The target is a nuclear transport factor 2 family protein from Flavobacteriaceae, or possibly one domain of it.

Target sequence: MKHLFFIVFSLLCFIGISQNNNNANFIEKKLVTKTIKKYINGSSYNKLDVLEQVFAKEATLYLTIKGDLKIITPKEYVAFFKGEYGQSNGRIGKILSTVIHHDIATATVEILIPDRKLKFIDIFLLRKIENEWKIISKTATMQHL

Starting minibinder sequence: QPVADDGQSTPAGRAWLERQRRAFAANKDNPKAFDPLLKALVAALEDPGNSKKDKRALRKLFADYVGDIQ

In silico complex, binder last:
Amino acid sequence: MKHLFFIVFSLLCFIGISQNNNNANFIEKKLVTKTIKKYINGSSYNKLDVLEQVFAKEATLYLTIKGDLKIITPKEYVAFFKGEYGQSNGRIGKILSTVIHHDIATATVEILIPDRKLKFIDIFLLRKIENEWKIISKTATMQHL
Amino acid sequence: QPVADDGQSTPAGRAWLERQRRAFAANKDNPKAFDPLLKALVAALEDPGNSKKDKRALRKLFADYVGDIQ
């Protein structure tokens, strides 16, 4: 009788821990998605303050520019965007995946520029810093469509 | 020399922007010029002496130099 109660209690604790982990993972996935959606909005509508803010202060971007791999900062990256604040520049973003492990995450995003027949695949590395998900690094590749 | 912060272009501001345009044109096919041009761009965008109109023109020059943005 006592051993059966212990086994049942242990199983209920496992079920409760598993449900709590699933709820926490779901919440963190929504928060990571929010950060990535801010990146998509900022970069698609030339909102340079929003775009810079989603990066951690010491974040790095690894981009191929004129055939060379360049390592640039978020402040340097936002300077690439020439359009008017809040106007679409024709970029269309879609989140392909997010993977979360406690306070780190990855995200993969498709960026289409139909007018130029371009597709980028962006890979983001994120960390939760001071209770906020920040992008600490980005790399990307380009495909002509 | 500084230009008006009200977004108006001045003779000094136009001369400054023309020098930047020439620097980008001279380095069109030089990948080693990217880092110094980028550093100069960021400094110019942070300079309150440069008008908003001239900063927009400079961003356009750099974006045309870079091409498609990842």

All structures here are computed rather than measured, and each change in binding reflects how a model judges that variant's predicted interface.

The first candidate changes binder Leu41 to Asn and Asn50 to Ile. Leu41, in the second helix, rests against target Ala79, while the loop residue Asn50 has no lasting contact. Predicted binding is essentially unchanged, and the starting design remains the parent sequence. Asn41 only grazes Ala79 and Ile50 stays off the target, suggesting that the leucine's contact contributes little.

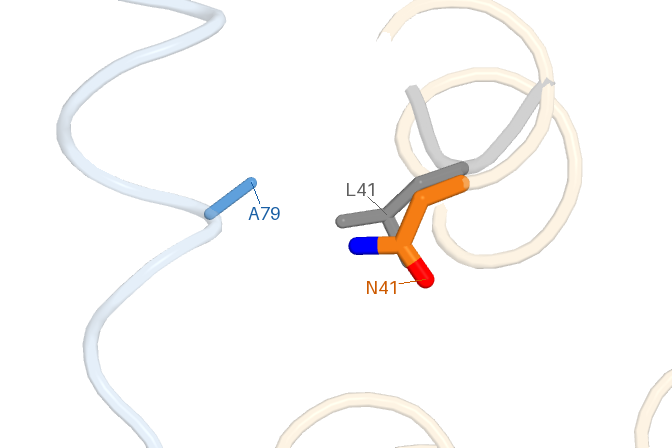
Leu41 to Asn beside target Ala79, with the old side chain in gray, the new one in orange and target residues in blue. Each close-up shows one of several predicted models, with close polar atoms joined by dashes; the description keeps to bonds found in a majority of the models.

The next candidate combines binder Lys28 to Glu, Phe34 to Met and Asp64 to Glu. Lys28, in a loop, brushes target Lys66; Phe34, in the second helix, packs against target Ile65, Lys70 and Phe80; and Asp64, in the third, forms a salt bridge with target Lys82. The calculation disfavors the set. Glu28 still only brushes Lys66, Met34 trades Phe80 for Lys66, and Glu64 loses the bridge. Either the missing ring or the longer acid could be responsible.

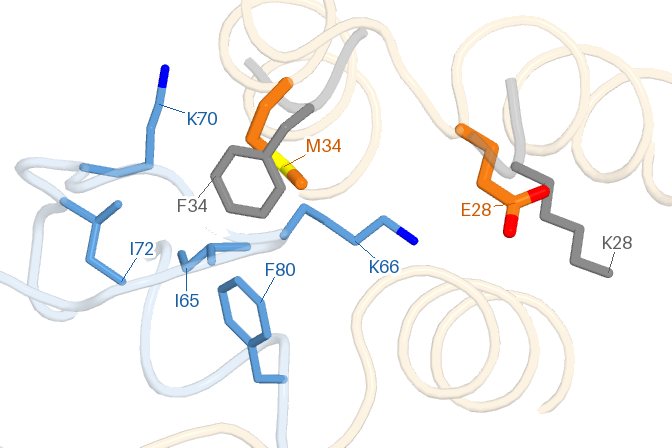
Phe34 to Met and Lys28 to Glu, with target Ile65, Lys66, Lys70 and Phe80.

Binder Phe34 to Lys is then paired with Arg59 to Met, altering the same aromatic contact and a third-helix residue that lies against target Leu48. This candidate is predicted to bind far more weakly, and the model cannot place it with confidence. A lysine would plausibly suit neither the hydrophobic patch nor the charge of nearby target Lys70, though losing the arginine may also matter.

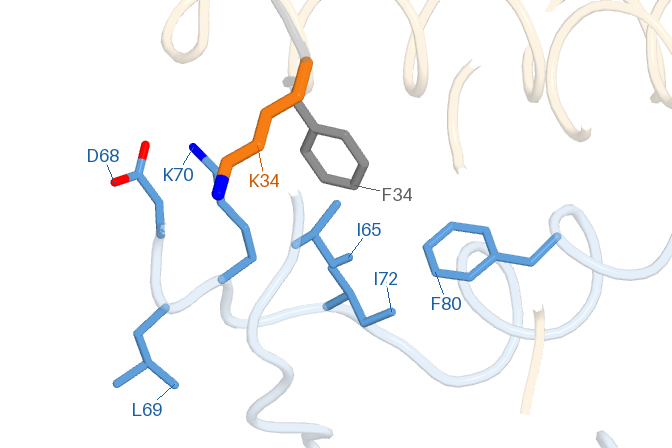
Phe34 to Lys, overlaid on the parent's pose, near target Ile65, Lys70, Ile72 and Phe80.

Binder Phe34 to Trp comes with Gln70 to Trp. Gln70, the last residue, packs against target Leu63, Thr64, Phe120 and Ala140, hydrogen bonds to the backbone of Thr64, and uses its own backbone to bond with Tyr77 and Lys138. The calculation is indifferent to the pair, so the parent stays. Trp34 barely reaches target Lys70, while Trp70 binds Thr64 through its backbone and spreads over Phe120, Ala140, Thr141 and Met142. Gains at the terminus may offset losses at position 34.

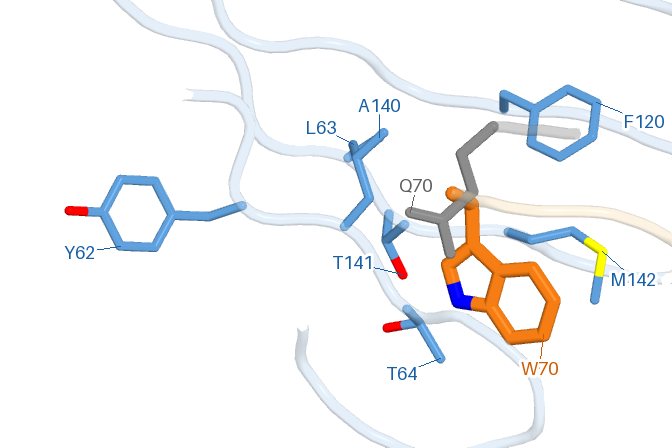
Gln70 to Trp among target Thr64, Phe120, Ala140, Thr141 and Met142.

Another candidate changes binder Trp16 to Glu, at a first-helix position off the interface, and Leu41 to Ile, next to target Ala79. It is predicted to bind more tightly and becomes the parent sequence. Neither new residue holds a steady contact. Elsewhere, binder Phe62 reaches Ala79 and Gln70 bonds to the backbone of target Ala140, while Phe34 leaves target Phe80 and Asp35 loses its salt bridge to target Lys70. The benefit may come indirectly from a shift in how the helices sit.

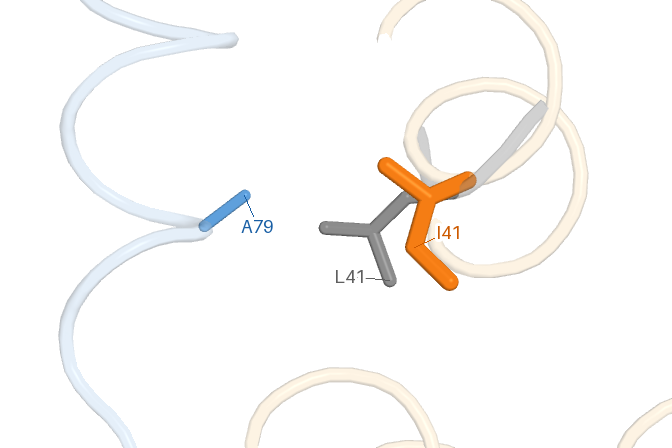
Leu41 to Ile, shown with target Ala79.

On this new parent, binder Leu38 to Tyr and Arg56 to Ile replace a second-helix residue lying against target Glu76 and a third-helix residue lying against target Glu84. The combination is computed to be strongly unfavorable. Tyr38 adds a hydrogen bond to Glu76, but Ile56 has no stable partner, and binder Phe62 leaves target Ala79. The ring may be too bulky, or the positive charge near Glu84 may be missed.

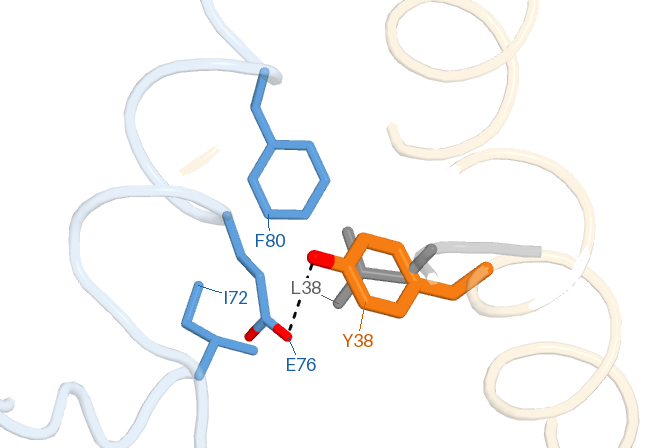
Leu38 to Tyr with target Ile72, Glu76 and Phe80.

The following candidate changes binder Asp35 to Pro, Phe62 to Asp and Gln70 to Asp. In the parent, Asp35 grazes target Lys70, Phe62 extends from the third helix onto target Ala79 and Phe80, and Gln70 bonds to the backbone of target Thr64, Ala140 and Thr141. Predicted binding is much weaker, with no reliable pose. Each substitution is suspect: proline can disturb a helix, a charge replaces a hydrophobic ring, and aspartate cannot donate hydrogen bonds as glutamine does.

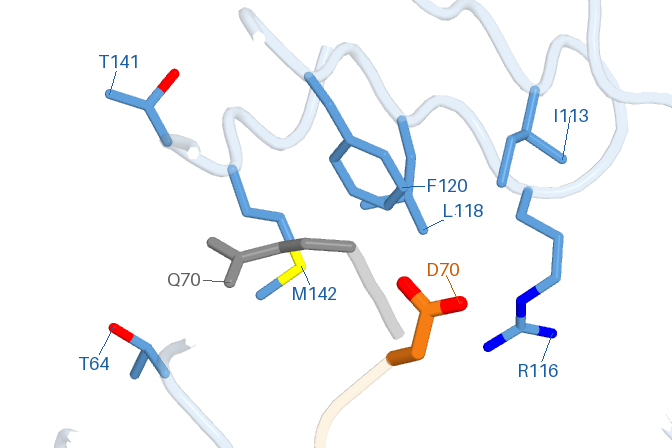
Gln70 to Asp, overlaid on the parent's pose, with target Thr64, Arg116, Phe120 and Thr141.

Binder Leu45 to Met and Arg59 to Leu both affect residues touching target Ala79. Leu45 does so from the second helix, while Arg59 also meets target Leu48 and hydrogen bonds to the backbone of Phe81. The calculation strongly disfavors this candidate. Met45 makes no steady contact, and Leu59 retains only Ala79. Leucine lacks arginine's reach and polar tip, which probably accounts for part of the loss.

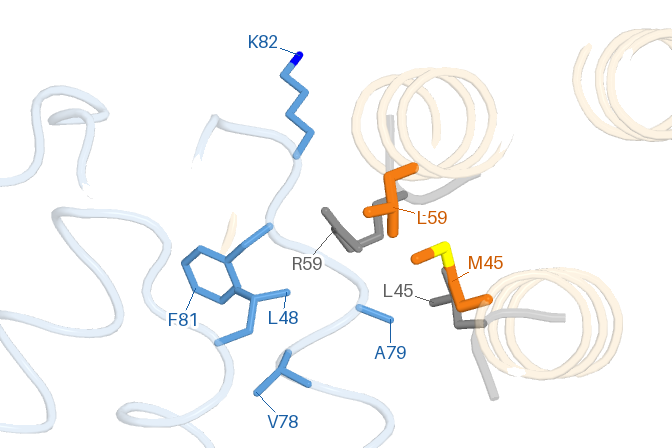
Arg59 to Leu and Leu45 to Met, with target Leu48, Ala79 and Phe81.

Binder Arg59 to Ala revisits that position, together with Tyr65 to Phe, a third-helix site that packs on target Lys66 and bonds to it through the backbone. The variant is predicted to bind more weakly. Phe65 preserves the tyrosine's interactions, whereas Ala59 scarcely touches target Ala79 and gives up Leu48 and Phe81. The shortened arginine is therefore the likelier cause.

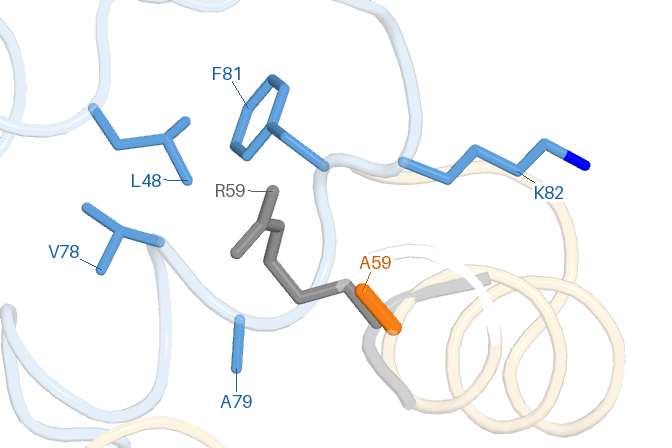
Arg59 to Ala near target Leu48, Ala79 and Phe81.

Next, binder Leu38 to Phe accompanies Ala63 to Pro. Leu38 contacts target Glu76, and Ala63, in the third helix, contacts target Lys82. The pair is computed to be highly unfavorable, and no dependable complex emerges. Proline probably distorts the helix, and a ring at position 38 may crowd the interface, as is also possible for tyrosine.

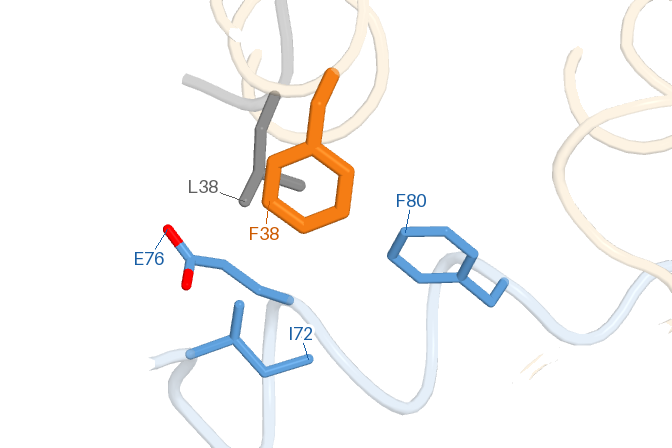
Leu38 to Phe beside target Ile72, Glu76 and Phe80.

Binder Phe34 to Tyr and Gln70 to Val alter the ring against target Ile65 and Lys70 and the hydrogen-bonding terminal residue. Weaker binding is predicted. Tyr34 keeps both partners, and Val70 packs on target Leu63, Phe120, Ala140 and Met142 while retaining its backbone bonds to Tyr77 and Lys138. Valine cannot, however, reproduce the side-chain bonds to the target backbone, and it may be too small to compensate as tryptophan seemed to.

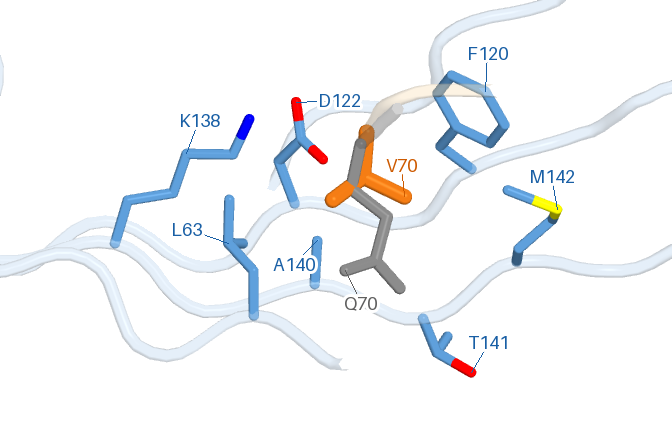
Gln70 to Val with target Leu63, Phe120, Lys138, Ala140 and Met142.

A further candidate changes binder Phe34 to Leu, Ile69 to Ala and Gln70 to Leu. The first and last sites have the contacts just described; Ile69, in the terminal loop, nestles against target Leu63, Ile65 and Phe80 and bonds through its backbone to Arg91. The calculation disfavors this heavily and finds no convincing placement. Removing hydrophobic bulk and the glutamine's hydrogen bonds together likely leaves the binder poorly anchored.

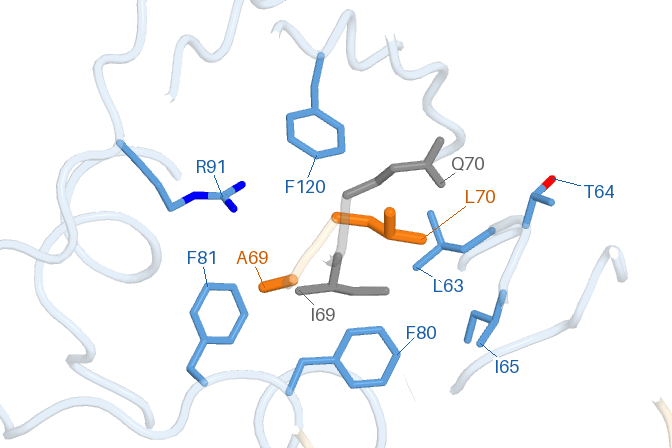
Gln70 to Leu and Ile69 to Ala, with target Leu63, Thr64, Ile65, Phe80 and Phe120.

Binder Glu46 to Ala, Lys60 to Leu and Ala63 to Glu rearrange the charges. Glu46, in the second helix, forms a salt bridge with target Lys75, while Lys60 and Ala63, in the third, touch target Lys82, the former despite its like charge. The result is computed to be unfavorable. Leu60 keeps its contact and Glu63 bridges to Lys82, but binder Asp64 loses its own bridge there and Ala46 leaves Lys75. The new ion pair apparently only displaces an existing one, with nothing replacing the other.

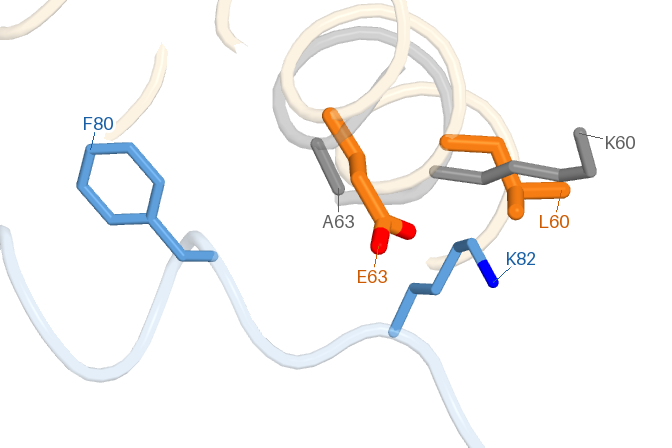
Ala63 to Glu and Lys60 to Leu, with target Phe80 and Lys82.

Binder Ala25 to Arg, Asn50 to Val and Tyr65 to Trp are tested together. Ala25, in the first helix, and Asn50 lie off the interface, and Tyr65 contacts target Lys66. This candidate is favored by the calculation and becomes the parent sequence. Arg25 and Val50 make no steady contact, and Trp65 keeps the tyrosine's interactions. Binder Pro31 now meets Lys66, Phe34 regains target Phe80, and Asp35 again bridges to target Lys70. The larger ring may help seat this region, although no substitution can be credited alone.

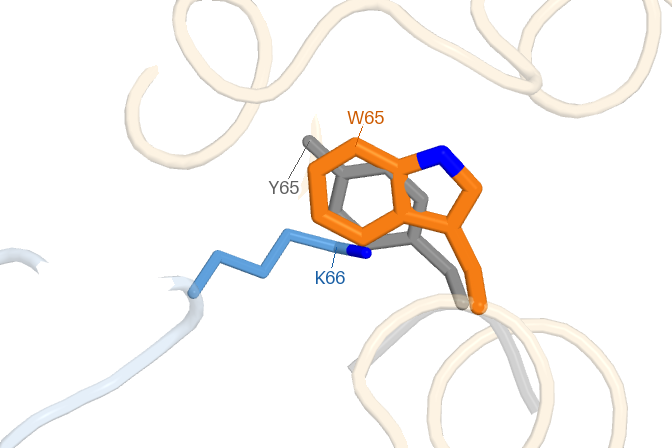
Tyr65 to Trp against target Lys66.

Binder Phe34 to Met and Asp64 to Glu now return, without the change at Lys28. In this parent, Phe34 touches target Ile65, Lys70, Ile72 and Phe80, and Asp64 bridges to target Lys82. The variant is predicted to bind much more weakly. Met34 picks up Lys66 but loses Ile72 and Phe80, and Glu64 touches Lys82 without a salt bridge. The recurrence implicates this pair, perhaps because longer, more flexible side chains fit less well, but does not separate its members.

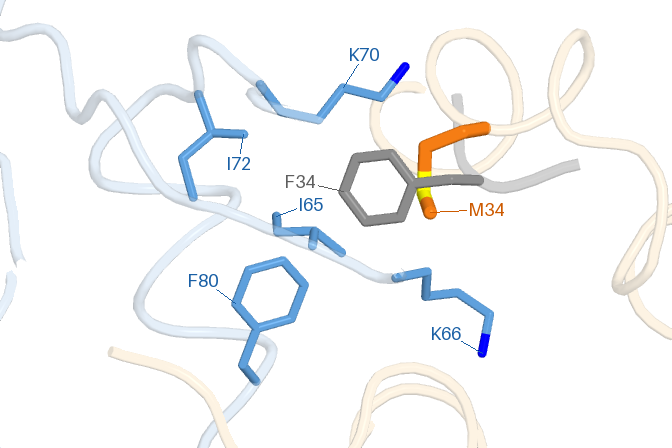
Phe34 to Met with target Ile65, Lys66, Lys70, Ile72 and Phe80.

Binder Gln20 to Met and Phe24 to Ala change first-helix residues that have no steady contact with the target. The pair is computed to be favorable and is carried forward. Both new residues remain off the interface, while binder Gln70 gains packing on target Thr141 and Met142, and Phe62 leaves target Ala79. The contacts offer no direct explanation; the binder's internal packing may have shifted.

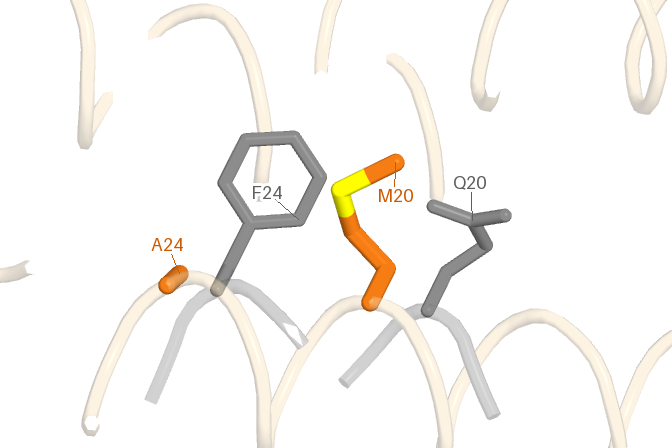
Gln20 to Met and Phe24 to Ala, with no target residue close enough to be drawn.

This last candidate is the best overall and is predicted to bind far more tightly than the starting design, with a confidently modelled interface. It carries Trp16 to Glu, Gln20 to Met, Phe24 to Ala, Ala25 to Arg, Leu41 to Ile, Asn50 to Val and Tyr65 to Trp.

Final sequence: QPVADDGQSTPAGRAELERMRRAARANKDNPKAFDPLLKAIVAALEDPGVSKKDKRALRKLFADWVGDIQ

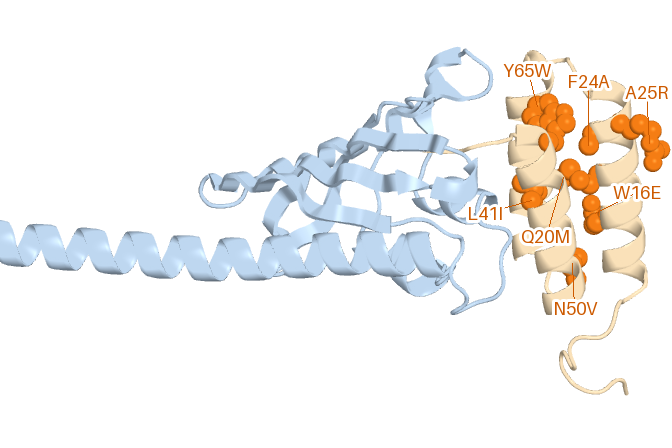
The final complex, with the target in pale blue, the binder in pale orange and side chains that differ from the start as orange spheres.

Although the substitutions were only tested in groups, the predictions favor a binder that covers the hydrophobic surface around target Ile65, Ala79 and Phe80 with Phe34, Leu45, Phe62 and Ile69, and keeps a leucine at position 38. They favor a long, hydrogen-bonding Arg59 reaching the target's Phe81 backbone, an aromatic residue such as Trp65 against target Lys66, and a terminal Gln70 bonding to the backbone of target Thr64, Ala140 and Thr141. Acidic binder residues complement the target's basic ones: Asp35 with Lys70, Glu46 with Lys75, Asp64 with Lys82 and Asp68 with Arg116. The calculation disfavors candidates that put charges on the hydrophobic patch, prolines in the interface helices, rings at position 38 or small side chains at position 70, or that replace Arg59. It favors keeping these anchors while varying the first helix and the more tolerant positions 41, 50 and 65.